Shaping a minibinder against a Bacillaceae DUF3291 protein

The surface we are covering is a largely hydrophobic helical face of a DUF3291 domain-containing protein from Bacillaceae, together with neighbouring strands. Our binder has 71 residues and meets this surface with its first two helices. All structures and binding effects here are computed predictions, not measurements.

Target sequence: MIVSITRLHLRGIHTLPTFTWMTVCSHFQIRKTKGLEHISYQKEGVLTYWTMSIWHSPEDMKAFRNHGAHFRAMKHSRQLADELQYIQFSTTTKTLSWDECKERLHQKYRSKVL

Starting binder: SEEERRLLEILNRIAVRFMVRQLRRLKEEGESREDMRELARMFLGFFERNLGFDPPSREVRERFMRAFERV

Predicted starting complex, target first:
């Protein structure tokens, strides 16, 4: 299975309606997408949003990313956010904690600064 | 704080108008009424769960659904 973790920090509260609509449309699409094992969301304050998705295969995840509402949302992400970070990794279990996933992402971006 | 609550309520009213605009576009594109209703519920649920309405505001929910019915 493959895990995709995204962290997004919005530029300001003025972006919330557009972000919310794009998130809802993406979620509506992802619920209909074959190969999805798990989807969950978490927020930090008003402006920071995390997404965790777990897929049976990289191909299923790529098919979701490359079309529809999620593809359109990715095109607009720089207009909405001043920070956009993501990580992908393989797993043998679908029971992952948010703390573990966040640490993996932070570790990746700590290394990029170096 | 009371200022944060007022700001969120203003944002909510703006969000309702934004949602109606988006749903009208989907209607013009031929999206089914059932899917449009589900998108509206999901959009409302985002604000209830993620912007600190606890318990959820009945007034906000009624405003959303009334606005949806006019689409």
């Amino acid at each position: 299975m493959i895990v995709s973790i995204t962290r997004l920090h919005l530029r300001g509260i003025h972006t919330l309606p557009t972000f919310t609509w794009m998130t809802v449309c993406s979620h509506f699409q992802i619920r209909k997408t074959k190969g999805l094992e798990h989807i969950s969301y978490q927020k930090e304050g008003v402006l920071t949003y995390w997404t965790m998705s777990i897929w049976h295969s990289p191909e299923d995840m790529k098919a979701f990313r490359n079309h529809g509402a999620h593809f359109r949302a990715m095109k607009h992400s720089r207009q909405l956010a001043d920070e956009l970070q993501y990580i992908q990794f393989s797993t043998t279990t679908k029971t992952l904690s948010w703390d573990e996933c966040k640490e993996r992402l932070h570790q990746k971006y700590r290394s990029k600064v170096l | 704080s009371e200022e944060e609550r007022r700001l969120l309520e203003i944002l909510n009213r703006i969000a309702v108008r934004f949602m109606v605009r988006q749903l009208r576009r989907l209607k013009e594109e031929g999206e089914s009424r059932e899917d449009m209703r589900e998108l509206a519920r999901m959009f409302l649920g985002f604000f209830e769960r993620n912007l600190g309405f606890d318990p959820p505001s009945r007034e906000v929910r009624e405003r959303f659904m009334r606005a949806f019915e006019r689409v």

Each trial makes replacements in the incumbent, the best binder so far.

Trial 1. We begin in helix 2 with Leu39Val and Phe47Leu. Leu39 lies against target Val24, Cys25 and Phe28, and Phe47 against target Thr20. The pair is disfavored by the calculation. No reliable pose emerges, but both side chains shrink, so lost packing is plausible.

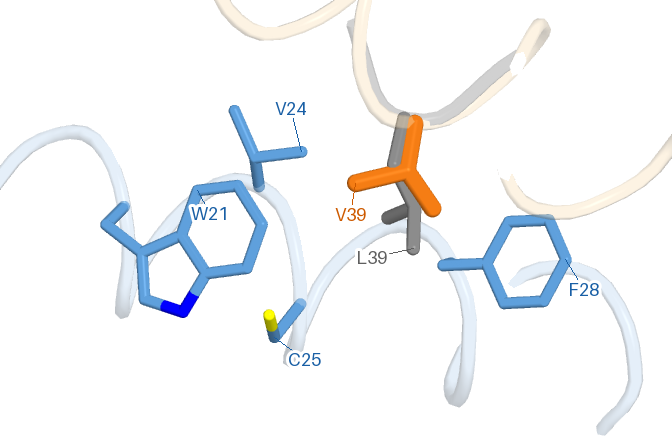
Leu39Val near target Trp21, Val24, Cys25 and Phe28, with the old side chain gray, the new one orange and target residues blue. The close-ups each come from a single predicted structure, whose polar contacts are dashed; the text follows the consensus of the predictions, so the two can differ.

Trial 2. Next come Gln22Glu and Phe43Pro. Both original residues touch target Trp21, and Phe43 also meets Thr20 and Val24. The variant underperforms badly in silico and cannot be placed with confidence. Proline probably disrupts helix 2, though the new charge may contribute.

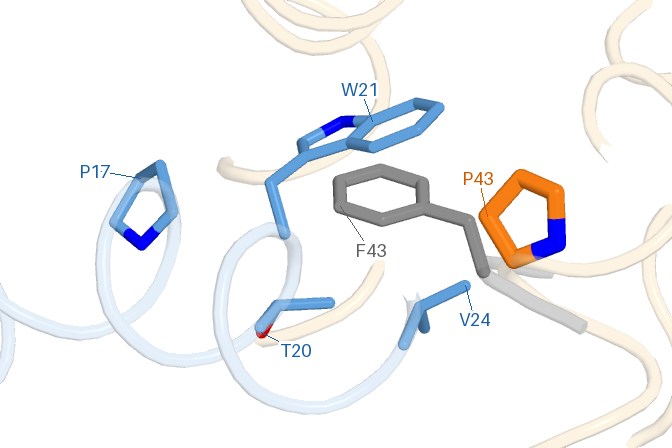
Phe43Pro beside target Pro17, Thr20, Trp21 and Val24.

Trial 3. In helix 1 we try Leu7Phe and Phe18Tyr. Leu7 grazes target Ile13, while Phe18 covers target Pro17, Thr18 and Trp21. The calculation is essentially indifferent, and the incumbent stays. Phe7 rests more fully on Ile13 and Tyr18 keeps the same partners, apparently adding little.

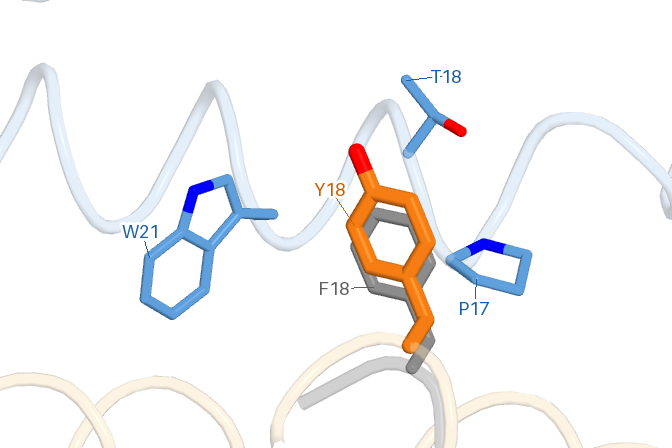
Phe18Tyr with target Pro17, Thr18 and Trp21.

Trial 4. Leu39Lys and Phe43Trp alter two residues that share target Val24 and together span Thr20 to Phe28. This combination underperforms in silico. Without a dependable pose, we can only suspect a buried charge, an oversized ring, or both.

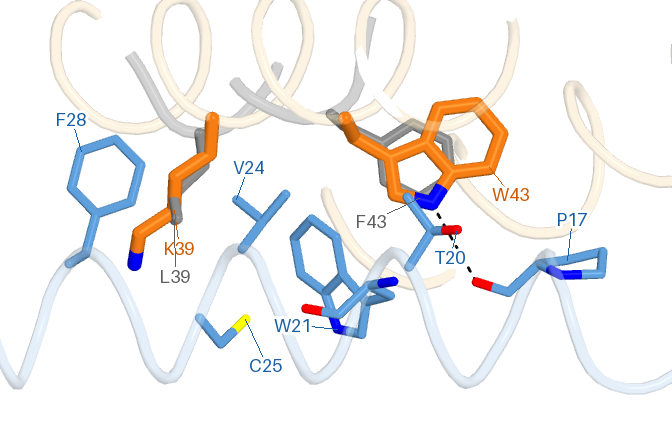
Phe43Trp and Leu39Lys facing target Thr20, Trp21, Val24 and Phe28.

Trial 5. Now take Asp35Phe and Phe47Thr. Asp35 touches target Phe28 and forms a salt bridge with target Lys32; Phe47 meets target Thr20. The prediction hardly moves, and neither replacement is kept. Phe35 retains Phe28 without the bridge, and Thr47 only brushes Thr20, suggesting that the lost interactions matter little in this design.

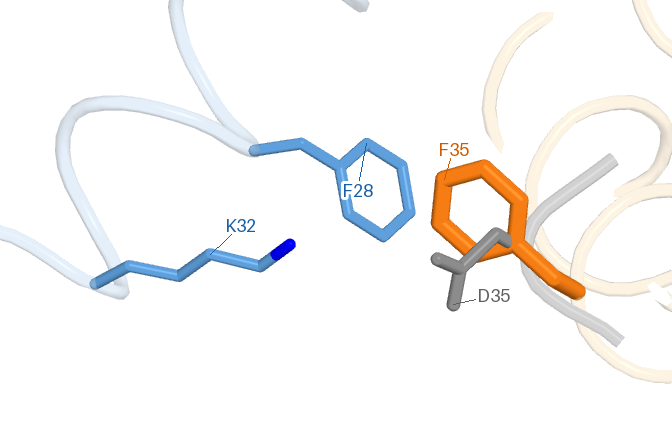
Asp35Phe near target Phe28 and Lys32.

Trial 6. Consider Phe46Trp with Asn50Phe. Phe46 contacts target Phe19, Thr20 and Tyr49, and Asn50 makes a backbone hydrogen bond to target Lys43. The calculation favors the pair, giving us a new incumbent. Trp46 meets target Thr20, Thr23, Val24 and Tyr41, while Phe50 takes over Phe19 and Tyr49 and also reaches Thr23 and Tyr41. Broader aromatic coverage seems to outweigh losing the hydrogen bond and the binder's Asp35 salt bridge, though we cannot divide the credit.

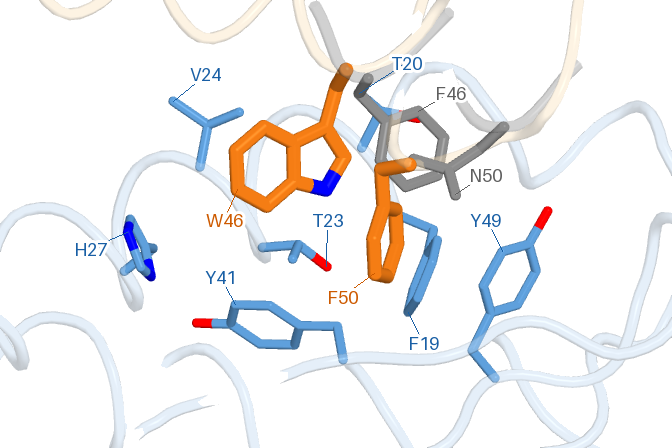
Phe46Trp and Asn50Phe among target Phe19, Thr23, Tyr41 and Tyr49.

Trial 7. Leu26Gln and Leu39Gly replace two leucines touching target Trp21, the latter also reaching Cys25 and Phe28. The result is strongly disfavored by the calculation. Its pose is uncertain; it probably loses hydrophobic packing, and glycine may loosen the helix.

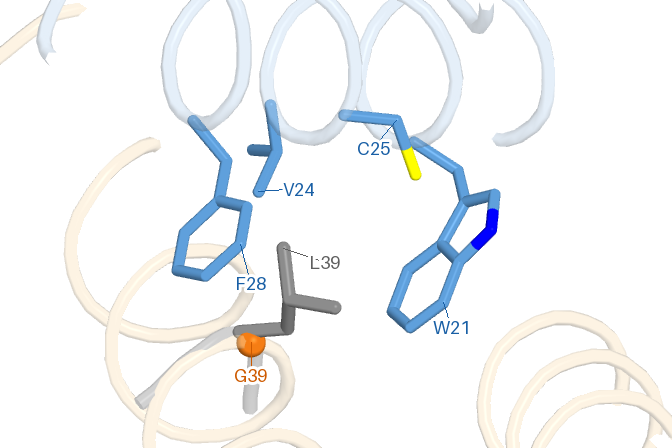
Leu39Gly opposite target Trp21, Val24, Cys25 and Phe28.

Trial 8. Phe43Gly comes alone, at a ring resting on target Thr20 and Trp21. In silico, it underperforms. No trustworthy pose results, and the likely costs are an empty space at the interface and a more flexible backbone.

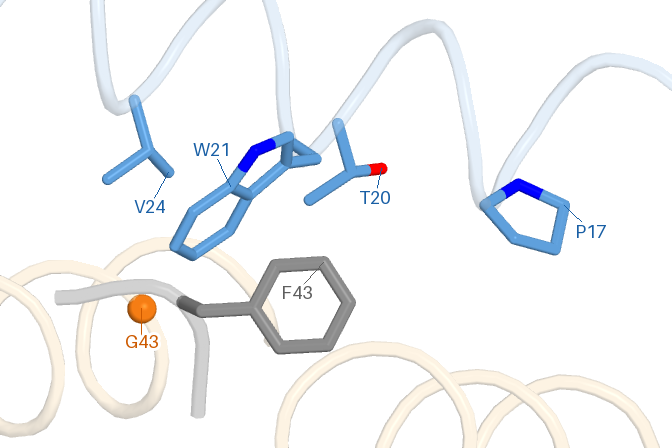
Phe43Gly with target Pro17, Thr20, Trp21 and Val24.

Trial 9. We turn to Gln22Phe and Trp46Arg. Gln22 touches target Trp21, and Trp46 lies across target Thr20, Thr23, Val24 and Tyr41. The calculation disfavors this heavily and settles on no clear pose. Arginine may be a poor substitute for the broad ring, but either replacement could be responsible.

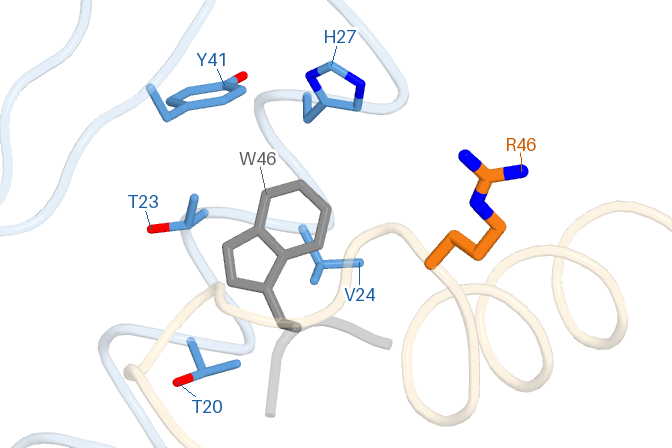
Trp46Arg, laid onto the earlier design's pose, near target Thr20, Thr23, Val24, His27 and Tyr41.

Trial 10. Phe43Tyr adds a hydroxyl to the ring on target Thr20 and Trp21. It outperforms the incumbent in silico and is carried forward. Tyr43 keeps both contacts and hydrogen-bonds to the backbone of target Pro17, while binder Phe47 regains Thr20. The likely gain is a polar anchor that preserves the ring's packing.

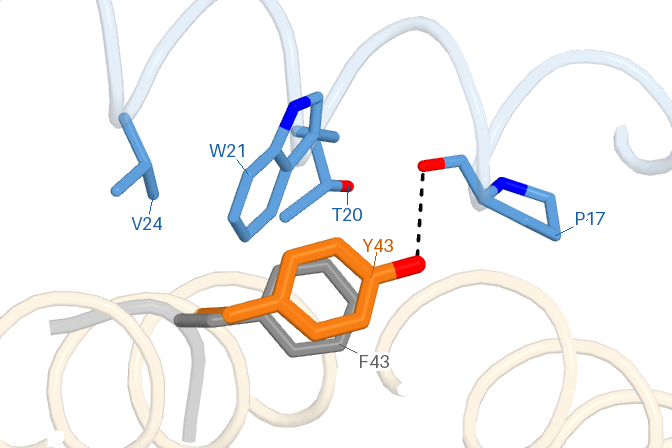
Phe43Tyr beside target Pro17, Thr20, Trp21 and Val24.

Trial 11. Phe47Gln replaces a ring that now contacts target Leu16, Pro17 and Thr20. The two designs come out about level, so Phe47 stays. Gln47 only skims Thr20; perhaps the surrounding interface compensates.

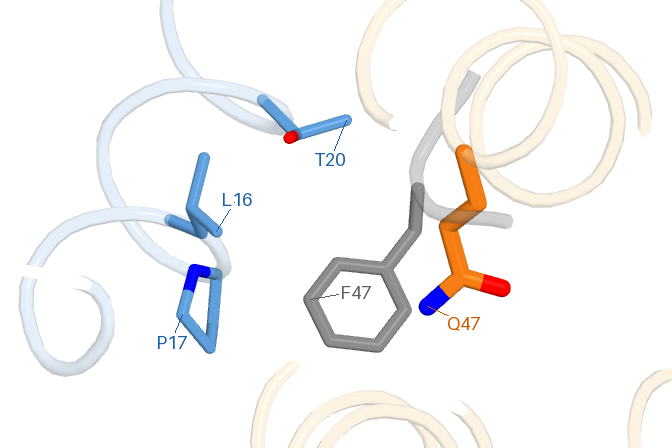
Phe47Gln near target Leu16, Pro17 and Thr20.

Trial 12. Here we pair Leu11Glu with Tyr43Phe. Leu11 rests on target Ile13, and Tyr43 bonds to target Pro17. The variant underperforms by a wide margin in silico. Glu11 scarcely reaches Ile13, and Phe43 keeps its packing without the hydrogen bond. Both losses may count.

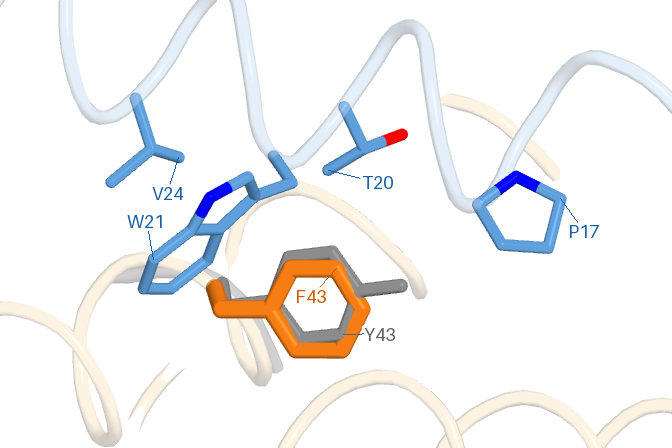
Tyr43Phe with target Pro17, Thr20, Trp21 and Val24.

Trial 13. Leu23Met and Leu39His change two contacts with target Trp21; Leu39 also touches target Phe28. They are sharply disfavored by the calculation. Yet those partners remain, and His39 adds target Cys25, so the contacts do not explain the result. Burying a polar histidine is one possible cost.

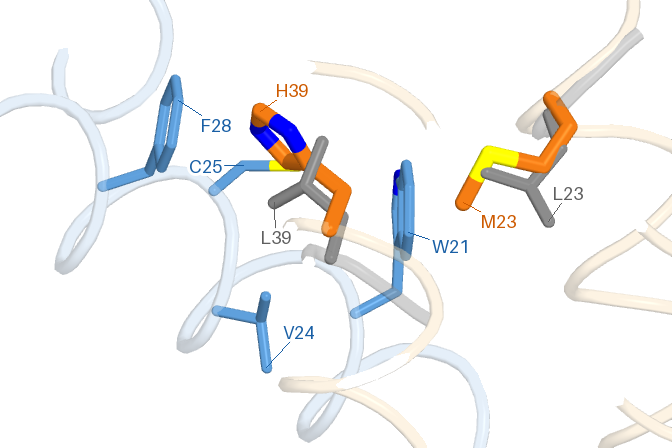
Leu39His and Leu23Met around target Trp21, Val24, Cys25 and Phe28.

Trial 14. Next are Phe18Ile and Leu39Phe. Phe18 covers target Pro17, Thr18 and Trp21; Leu39 meets target Trp21 and Phe28. Favored by the calculation, this becomes the incumbent. Ile18 keeps Pro17 and Trp21, and Phe39 contacts target Val24, Cys25 and Phe28. Binder Gln22 gains a hydrogen bond to Trp21 as binder Leu23 and Leu26 leave it, so the benefit may come from joint repacking.

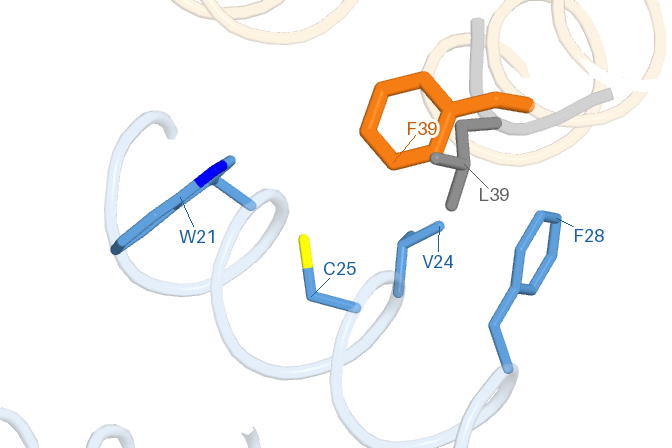
Leu39Phe facing target Trp21, Val24, Cys25 and Phe28.

Trial 15. Phe47Gln returns, with the ring still on target Leu16, Pro17 and Thr20. This time it underperforms severely in silico. Gln47 holds no lasting target contact, and binder Phe50 loses target Phe19 and Thr20. The repacked interface apparently depends more on Phe47, so tolerance in one design need not transfer to another.

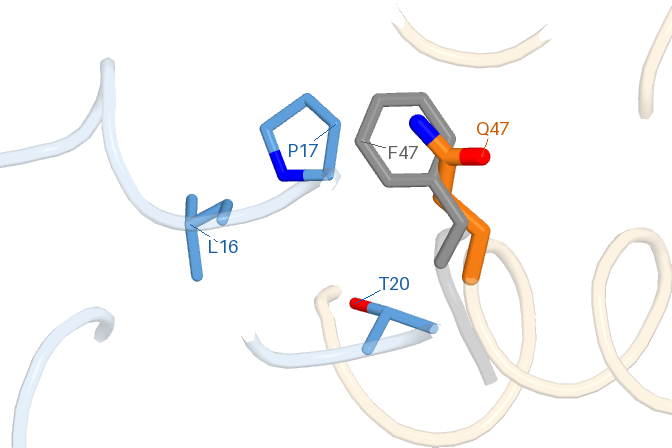
Phe47Gln alongside target Leu16, Pro17 and Thr20.

Trial 16. Glu38Phe accompanies Tyr43Phe. Glu38 touches target Phe28 and forms a salt bridge with target Arg31, while Tyr43 bonds to target Pro17. The calculation strongly disfavors the pair. No reliable pose is available, but removing two polar anchors is a plausible cause.

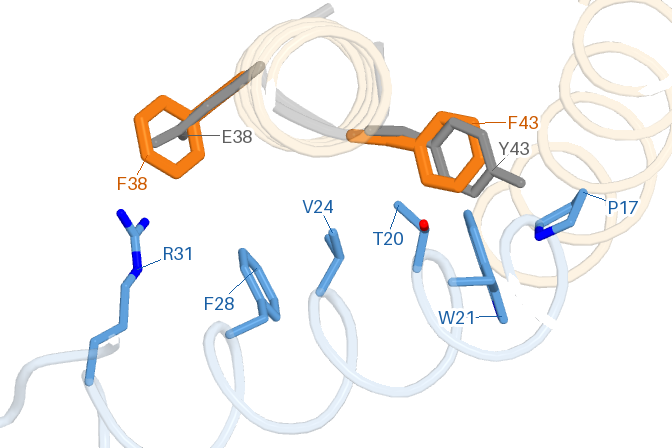
Tyr43Phe and Glu38Phe with target Pro17, Trp21, Phe28 and Arg31.

Trial 17. We combine Ile10Ala and Phe39Leu. Ile10 has no persistent target contact; Phe39 lies on target Val24, Cys25 and Phe28. The variant outperforms in silico and takes over as incumbent. Ala10 stays off the target, and Leu39 keeps only Phe28. Binder Leu23, Phe50 and Leu51 gain target Trp21, Leu16 and Ile13 respectively, while Gln22 loses its hydrogen bond. The binder may be seated differently, through either replacement or both.

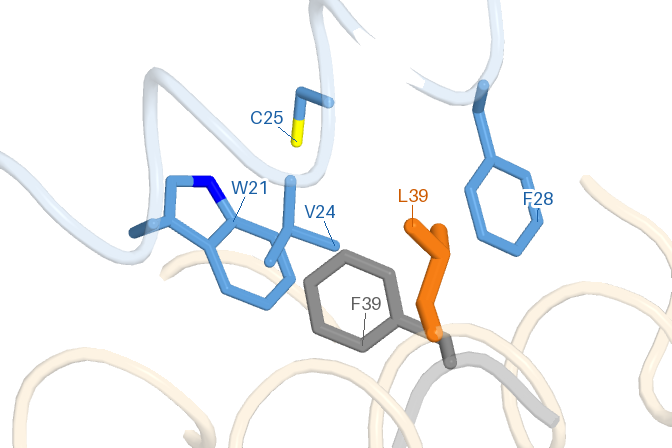
Phe39Leu near target Trp21, Val24, Cys25 and Phe28.

Trial 18. Met19Phe and Leu23Glu sit by target Trp21, which Met19 grazes and Leu23 presses against. The pair is heavily disfavored by the calculation, with no convincing pose. A carboxylate may be poorly solvated beside that ring, or the phenylalanine may crowd it.

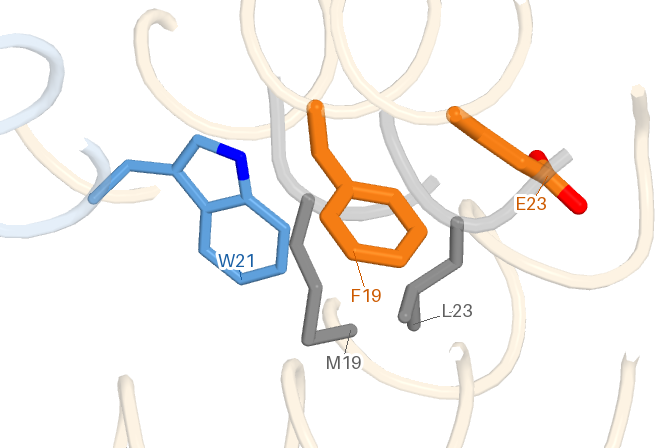
Met19Phe and Leu23Glu beside target Trp21.

The best design overall comes from trial 17 and far outperforms the start in silico. It carries Ile10Ala, Phe18Ile, Phe43Tyr, Phe46Trp and Asn50Phe, and its interface is predicted with confidence.

Final binder: SEEERRLLEALNRIAVRIMVRQLRRLKEEGESREDMRELARMYLGWFERFLGFDPPSREVRERFMRAFERV

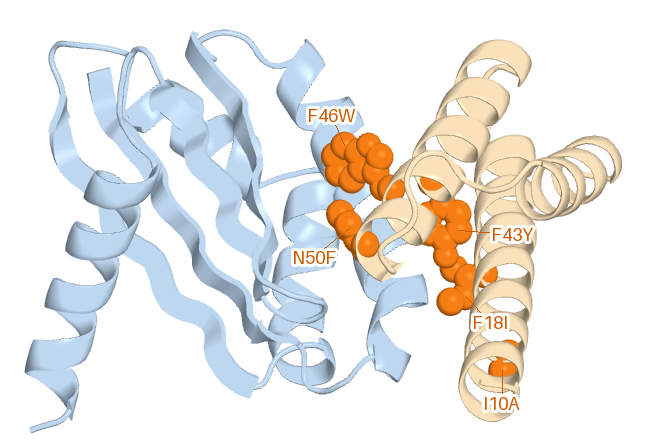
The final complex, with the target pale blue, the binder pale orange and side chains that differ from the start as orange spheres.

So what does this target want? The predictions favor an aromatic face on binder helix 2. The clearest case is Tyr43, which covers target Thr20 and Trp21 while bonding to the Pro17 backbone. Trp46 and Phe50, favored as a pair, extend the coverage to target Tyr41 and Tyr49. Phe47 is worth keeping, although its importance depends on the rest of the design.

Around that core, the evidence comes from paired replacements and is less certain. The favored designs have leucine or phenylalanine at binder position 39, nonpolar side chains at 11, 18 and 23, and Glu38 opposite target Arg31. The predictions argue against glycine or proline in the contact face of helix 2, small or polar residues at 39, and charges at 11, 23 or 46.